Engineer: The starting design is a 92-residue minibinder: NEMARRVRAAYREIVDHIREHFPGDYDEIMRFLRKLIRKLRAGGHTEDDRHDLVHDFFEEFFGEGDAIDPAVHILYDLFHQLVSLRMRLAAQ

Its target is the bacterial restriction alleviation protein Lar: MSAPAKKTPWNPSRKAMARVSNPLPAPEQCPYCGGPVQIVNNGEIYGRVYGEWPWAYLCRPCDAYVGMHPFTHIPLGTLADRETREARKSAKAPFEALHRSRLMDRDTAYRLLAERLGIPQAECHFGWFDPDLCARAKQAAESILREYLP

Co-folded model of the target and the binder:
């Protein structure tokens, strides 16, 4: 009679939902223009469909988007326009060097960064940062690198 | 057969993506990919168990990378696609 319903953002996996710590609420209004945010196929964003969970939140006028944790409707971060996405990527590069250069583990890197930014570690997520905080995070990560590199 | 071709194409897409976007991490990500393929071939586990392996690796290796870096997000989705295709092939 019935096959199990396929998971969608409107019928997410309960297991996947429970795995997300510190879940952000689904964006209902764009923080840039105040307009509606739509759930779209990621092919609209990337030019072709990728993967098993190809869903994203999108504000088309602002070109602001964010993906979802797989098999959930929980956004991976805050809705981000191009400037914000570029700032996040640029800021994360020196931060990743802390871990990948074997200077420290990832948890220690986040703890040090959060201390330098003056924010709780639970709020230290690059996917939550606006461009100004990204700039501060980039400078802080570069400073930590200089302190720990010979 | 058609399913086998799709699996090989999915594998190639993953490898190409790693080379283009994660050249410094190539060996470690490829090590996981090979482990995943061995688990997929072994059978006796659910498709959800295989998707969980992908999730766990990405949480450990990339942290929140898929939240901010489209290249990480795409790679994560490509790995899940490979799981699905491989499980369907094994069921034939």
């Amino acid at each position: 009679m019935s096959a199990p319903a396929k998971k969608t953002p409107w019928n997410p996996s309960r297991k996947a939902m429970a795995r997300v710590s510190n879940p952000l609420p689904a964006p209902e209004q764009c923080p840039y223009c105040g307009g509606p945010v739509q759930i779209v196929n990621n092919g609209e964003i990337y030019g072709r469909v990728y993967g098993e969970w190809p869903w994203a939140y999108l504000c088309r006028p602002c070109d602001a988007y964010v993906g979802m944790h797989p098999f959930t409707h929980i956004p991976l971060g805050t809705l981000a326009d191009r400037e914000t996405r570029e700032a996040r990527k640029s800021a994360k590069a020196p931060f990743e060097a802390l871990h990948r250069s074997r200077l420290m583990d990832r948890d220690t890197a986040y703890r040090l960064l959060a201390e330098r930014l003056g924010i709780p570690q639970a709020e230290c997520h690059f996917g939550w940062f606006d461009p100004d905080l990204c700039a501060r995070a980039k400078q802080a990560a570069e400073s930590i690198l200089r302190e720990y590199l010979p | 057969n058609e399913m086998a071709r799709r699996v090989r194409a999915a594998y190639r897409e993953i490898v190409d993506h790693i080379r283009e976007h994660f050249p410094g991490d190539y060996d470690e990500i490829m090590r996981f990919l090979r482990k995943l393929i061995r688990k997929l071939r072994a059978g006796g586990h659910t498709e959800d168990d295989r998707h969980d392996l992908v999730h766990d690796f990405f949480e450990e290796f990339f942290g929140e990378g898929d939240a901010i870096d489209p290249a990480v997000h795409i790679l994560y989705d490509l790995f899940h696609q490979l799981v699905s295709l491989r499980m369907r092939l094994a069921a034939q």

How does the binder sit?

Analyst: It has no reliably predicted position on Lar. All structures here are modelled, so every effect on binding is a prediction rather than a measurement. Each step mutates the template, meaning the best binder so far.

Engineer: Does the H55→D + E64→D + D66→P variant hold onto the target as well as the start?

Analyst: Yes, and it is predicted to hold far better, so it becomes the template. The binder now has a defined pose. D55, in helix 3, forms a salt bridge with Lar's R19. In helix 4, D64 pairs with Lar's K92, rests against F126 and hydrogen-bonds to its backbone, while P66 lies against Lar's L76. Acids facing bases and a nonpolar ring facing leucine are sensible matches, but no single mutation can take the credit.

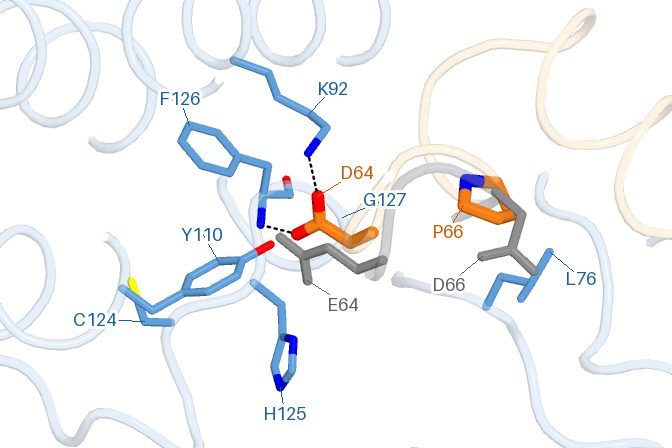
E64→D and D66→P near Lar's L76, K92 and F126, with old side chains gray, new ones orange and target residues blue. These views use one predicted model apiece and draw its polar contacts as dashes; a bond that most other predictions lack is treated as absent in the text.

Engineer: What does P66→L do to binding strength?

Analyst: Predicted strength drops sharply, and P66 stays. Leucine only grazes Lar's L76, where proline sits snugly. The binder's D64 gains a hydrogen bond to Lar's Y110, but its D77 loses contact with Lar's E52 and W53. Proline's rigid shape may matter more here than nonpolar bulk.

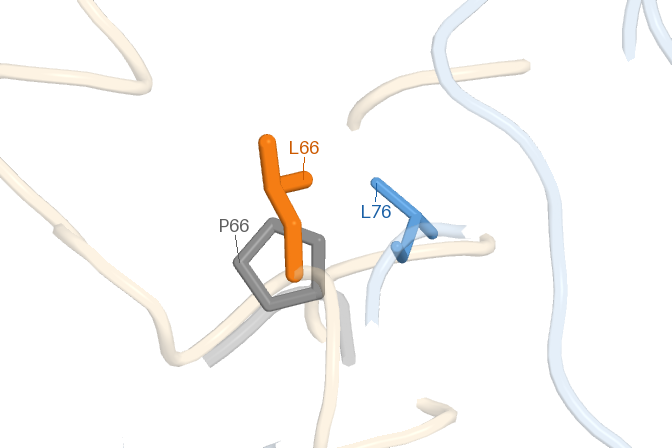
P66→L beside Lar's L76.

Engineer: Is E60→N + D69→P + Y76→H a favourable change?

Analyst: No, it is predicted to be strongly unfavourable, with no dependable pose. In the template, the backbone of E60 hydrogen-bonds to Lar's R106, loop residue D69 brushes Lar's K89, and Y76 in helix 5 leans on Lar's P70. Removing acids near bases or shrinking the aromatic ring could each hurt, but their effects cannot be separated.

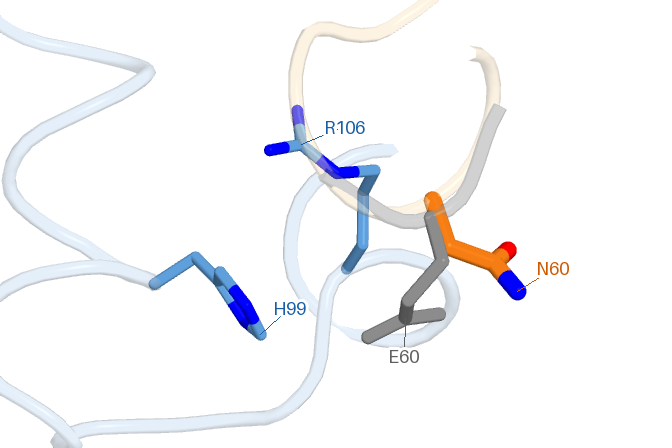
E60→N near Lar's H99 and R106, with the variant laid onto the template's pose.

Engineer: With P70→V, does the binder hold on as well as before?

Analyst: No, it is expected to hold far less well. The binder's P70, at the start of helix 5, sits against Lar's Y46, whereas the valine variant cannot be placed with confidence. Valine is nonpolar too, so proline probably contributes through its ring shape or by fixing how the helix begins.

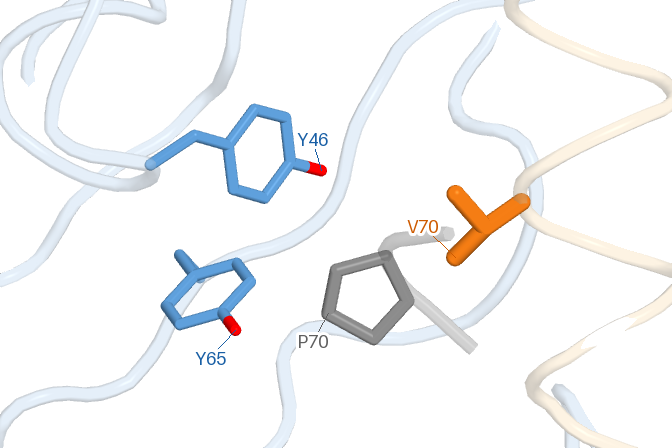
The binder's P70→V near Lar's Y46 and Y65, overlaid on the template's pose.

Engineer: What is the impact of D64→E, which restores the starting residue?

Analyst: Computed binding strength increases, and this becomes the template. Glutamate gives up the salt bridge to Lar's K92 and keeps the contacts with F126. It also lies against Lar's H125 and hydrogen-bonds to Y110 and the backbone of G127. The extra methylene seems to let the acid reach these donors. Elsewhere, the binder's D77 gains a backbone-to-backbone hydrogen bond with Lar's E52, while P66 comes away from Lar's L76.

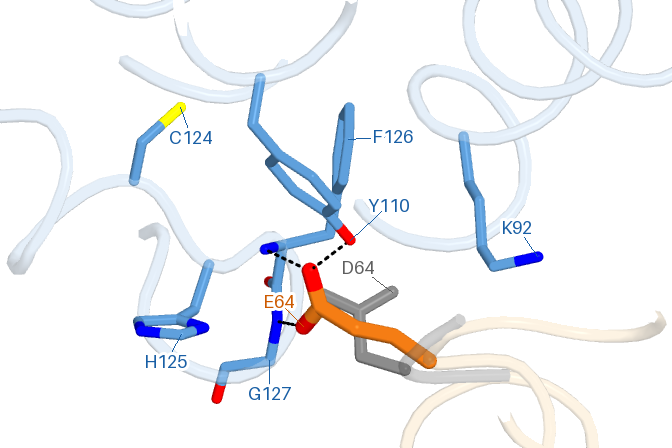
D64→E among Lar's K92, Y110, H125, F126 and G127.

Engineer: Would H80→E favour binding?

Analyst: No, the prediction is very unfavourable. H80, in helix 5, nestles against Lar's P70 and F71, and glutamate keeps only the proline contact. The backbone bond from the binder's D77 to Lar's E52 also goes. A ring likely suits this nonpolar patch better than a carboxylate does.

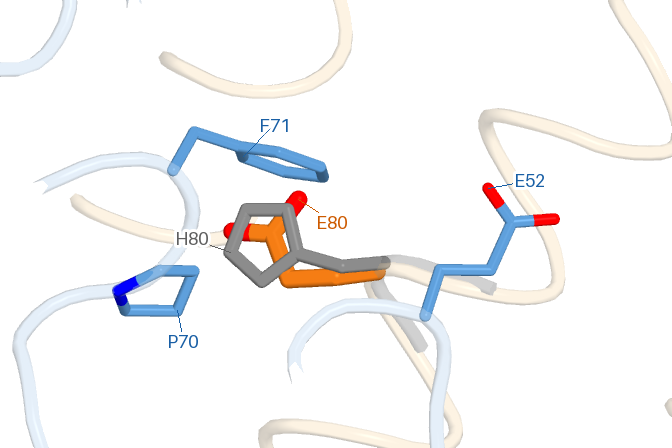
H80→E beside Lar's E52, P70 and F71.

Engineer: Does R50→L + F61→Y + E64→D keep the template's grip?

Analyst: No, the modelled grip is weaker. Binder position 50 has no lasting contact either way. Y61 stays against Lar's R100 and adds hydrogen bonding to it, while D64 returns to Lar's K92 at the expense of Y110, H125 and G127. The binder gains a salt bridge from D48 to Lar's R19 and recovers the P66 contact, but its D77 and S84 lose their hydrogen bonds to Lar's E52. The shorter acid is a plausible cause, since it also fares worse when compared alone.

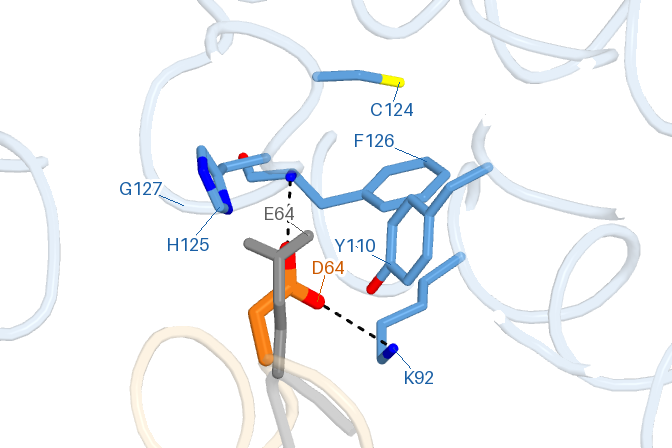
E64→D near Lar's K92, Y110 and F126.

Engineer: How does E59→Y affect binding strength?

Analyst: It falls steeply in the prediction. This helix 3 position keeps its backbone hydrogen bond to Lar's R106, and tyrosine adds packing against that arginine, while the binder's D77 loses its backbone bond to Lar's E52. The added packing may not make up for losing a negative charge near a basic surface.

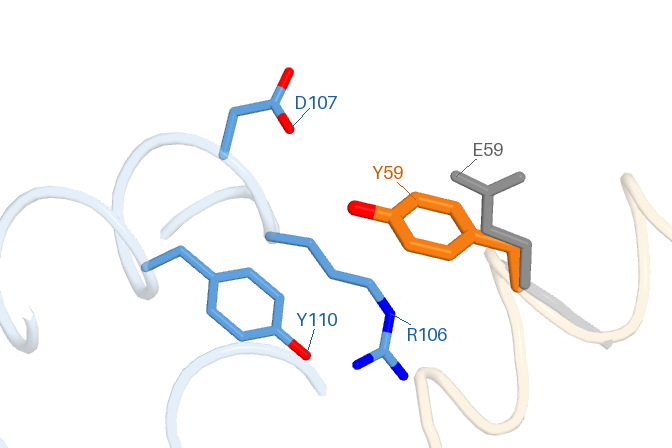
E59→Y near Lar's R106, D107 and Y110.

Engineer: Is F62→R favourable?

Analyst: No, it is computed to be highly unfavourable, and the pose becomes uncertain. F62, in helix 3, hydrogen-bonds to Lar's K92 through its backbone, which arginine could also do, so that contact does not explain the result. Arginine may disturb local packing or be repelled by Lar's nearby bases.

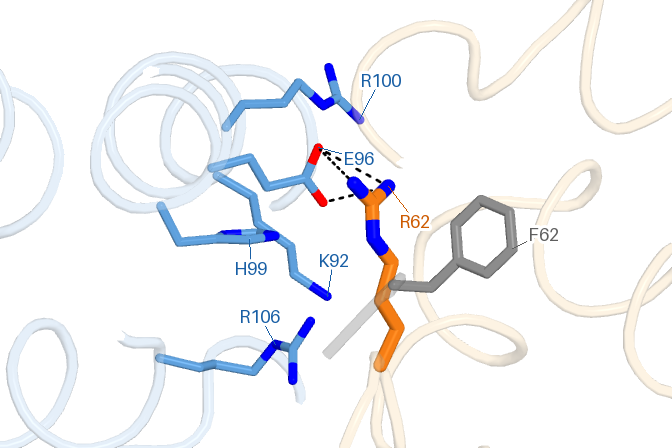
F62→R among Lar's K92, E96, H99, R100 and R106.

Engineer: Does the D25→L + F62→N + D77→T variant hold on as well?

Analyst: No, it is predicted to hold much less well and has no settled pose. In the template, loop residue D25 forms a salt bridge with Lar's R100, which leucine cannot make. F62 bonds to Lar's K92, and D77 meets Lar's G51 and E52. Any of the mutations could contribute.

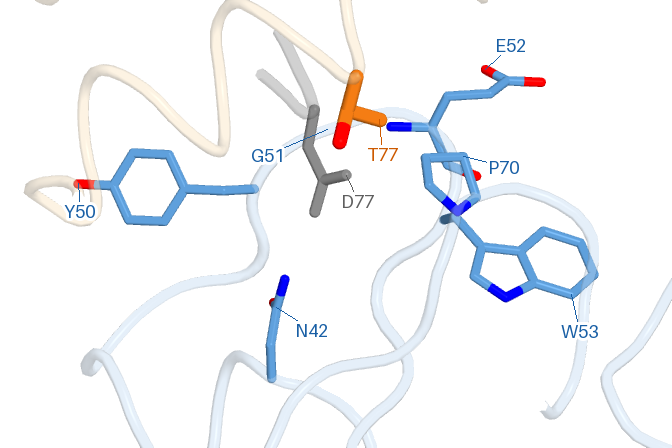
D77→T near Lar's Y50, G51, E52 and W53, superimposed on the template's pose.

Engineer: What happens to binding with D56→R?

Analyst: Its expected strength decreases. D56, in helix 3, only skims Lar's R19, and arginine finds no steady partner. The binder's D77 and S84 also lose their hydrogen bonds to Lar's E52. Even a loosely placed acid may help attract R19, which an arginine would repel.

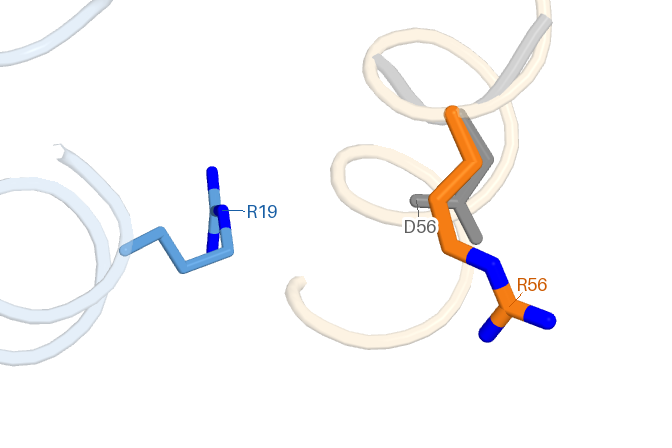
D56→R beside Lar's R19.

Engineer: Does E59→V count as favourable?

Analyst: No, it is modelled as unfavourable. The backbone hydrogen bond to Lar's R106 survives, so the contacts offer no explanation. Valine and tyrosine both fall short of glutamate, which suggests that its charge is useful.

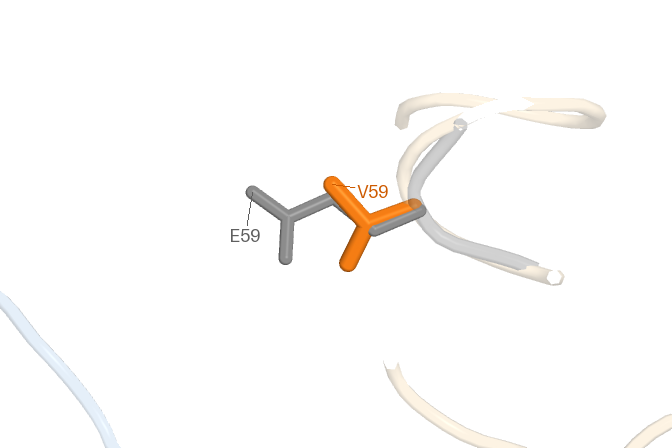
E59→V, with no target residue close enough to be drawn.

Engineer: Is the hold on Lar maintained with L78→K?

Analyst: No, the predicted hold is far weaker. Both residues make only glancing contact with Lar's G51, so the interface shows no clear cause. Leucine may support helix 5 within the binder's own fold, where a charge would be costly.

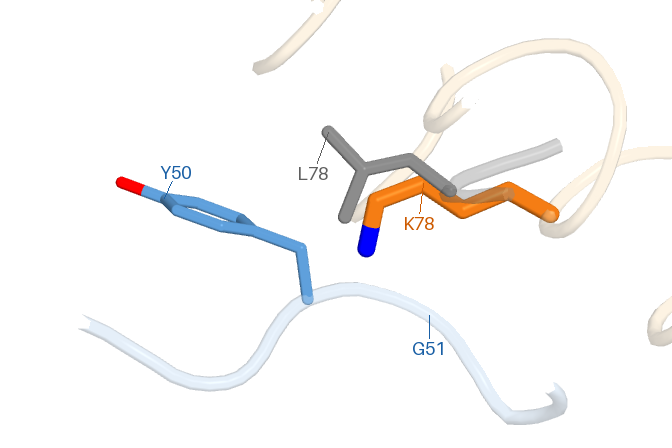
L78→K near Lar's Y50 and G51.

Engineer: What effect does E13→Q + H51→Y + E64→I have?

Analyst: Computed binding strength decreases greatly, and no trustworthy pose remains. In the template, E13 in helix 1 pairs with Lar's R48, H51 in helix 3 rests on Lar's F71, and E64 bonds to Lar's Y110, F126 and G127. Glutamine lacks the charge, tyrosine is bulkier, and isoleucine's side chain cannot hydrogen-bond, so each is a possible cause.

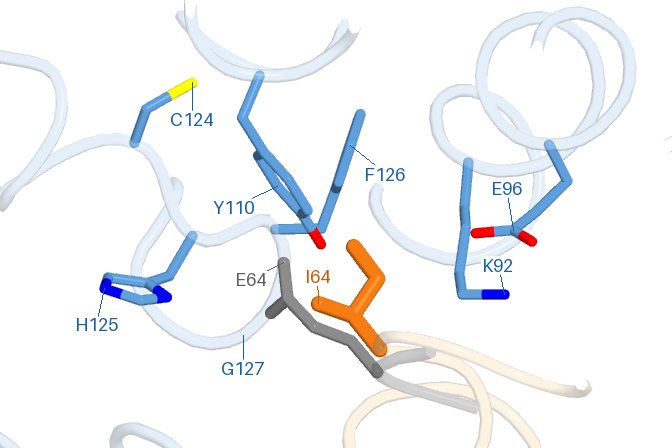
E64→I near Lar's Y110, H125, F126 and G127, laid onto the template's pose.

Engineer: Is S84→A a favourable mutation?

Analyst: No, it is predicted to be unfavourable. Alanine still touches Lar's E52 from helix 5 but lacks the hydroxyl that bonds to it. The binder's D77 loses its backbone bond to E52 as well, and at Lar's R19 the binder's D48 gains a salt bridge while D52 loses its packing. The hydroxyl probably helps secure the helix against the E52 loop.

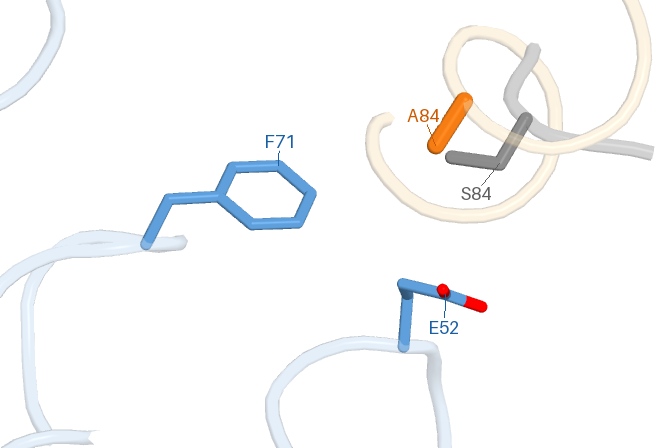
S84→A beside Lar's E52 and F71.

Engineer: Does the D77→L variant still hold onto the target as well?

Analyst: Yes, and it is predicted to hold better, so it becomes the template. Aspartate lies against Lar's G51 and shares a backbone bond with E52, whereas leucine settles against Lar's Y50. The binder also gains packing from I68 to Lar's G127 and from H73 to Lar's Y46. A nonpolar side chain seems to suit this aromatic surface well enough to outweigh the lost bond.

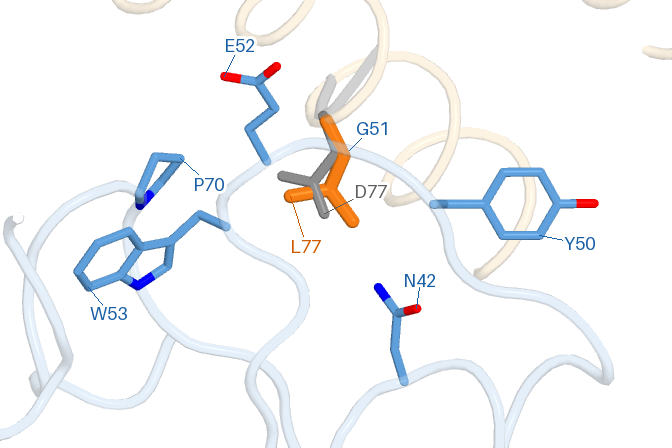
D77→L among Lar's Y50, G51, E52 and W53.

Engineer: Which design ranks best overall?

Analyst: The one carrying H55→D + D66→P + D77→L, which has a confident modelled interface and is predicted to bind far better than the start: NEMARRVRAAYREIVDHIREHFPGDYDEIMRFLRKLIRKLRAGGHTEDDRHDLVDDFFEEFFGEGPAIDPAVHILYLLFHQLVSLRMRLAAQ

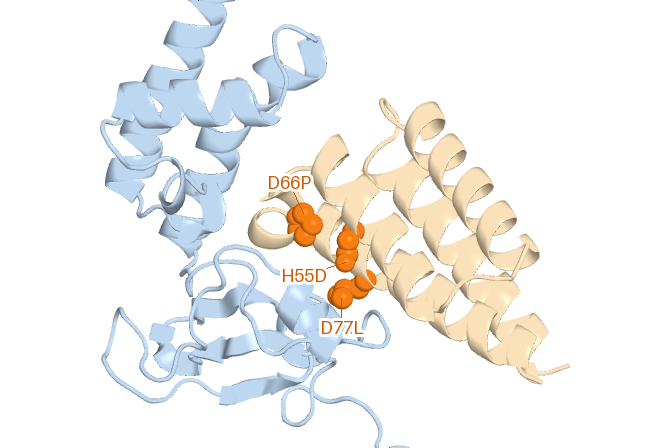
The whole final complex, with Lar pale blue, the binder pale orange and side chains that differ from the start as orange spheres.

Engineer: What does Lar want from a binder?

Analyst: The predictions favour acids facing its basic residues: the binder's D52 and D55 at Lar's R19, E13 at R48, D25 at R100 and D69 at K89. At binder position 64, they prefer glutamate, which reaches Lar's Y110 and the backbone of F126 and G127.

They also favour rings and nonpolar side chains on Lar's aromatic patches: the binder's P70, H73, I74 and L77 along Lar's Y46 and Y50, its H51, Y76 and H80 around Lar's P70 and F71, and its I68 against Lar's F126.

On the binder, they argue against replacing the prolines at 66 and 70, putting a positive charge at 56, 62 or 78, placing an acid at 80, or removing the acid at 59 or the hydroxyl at 84.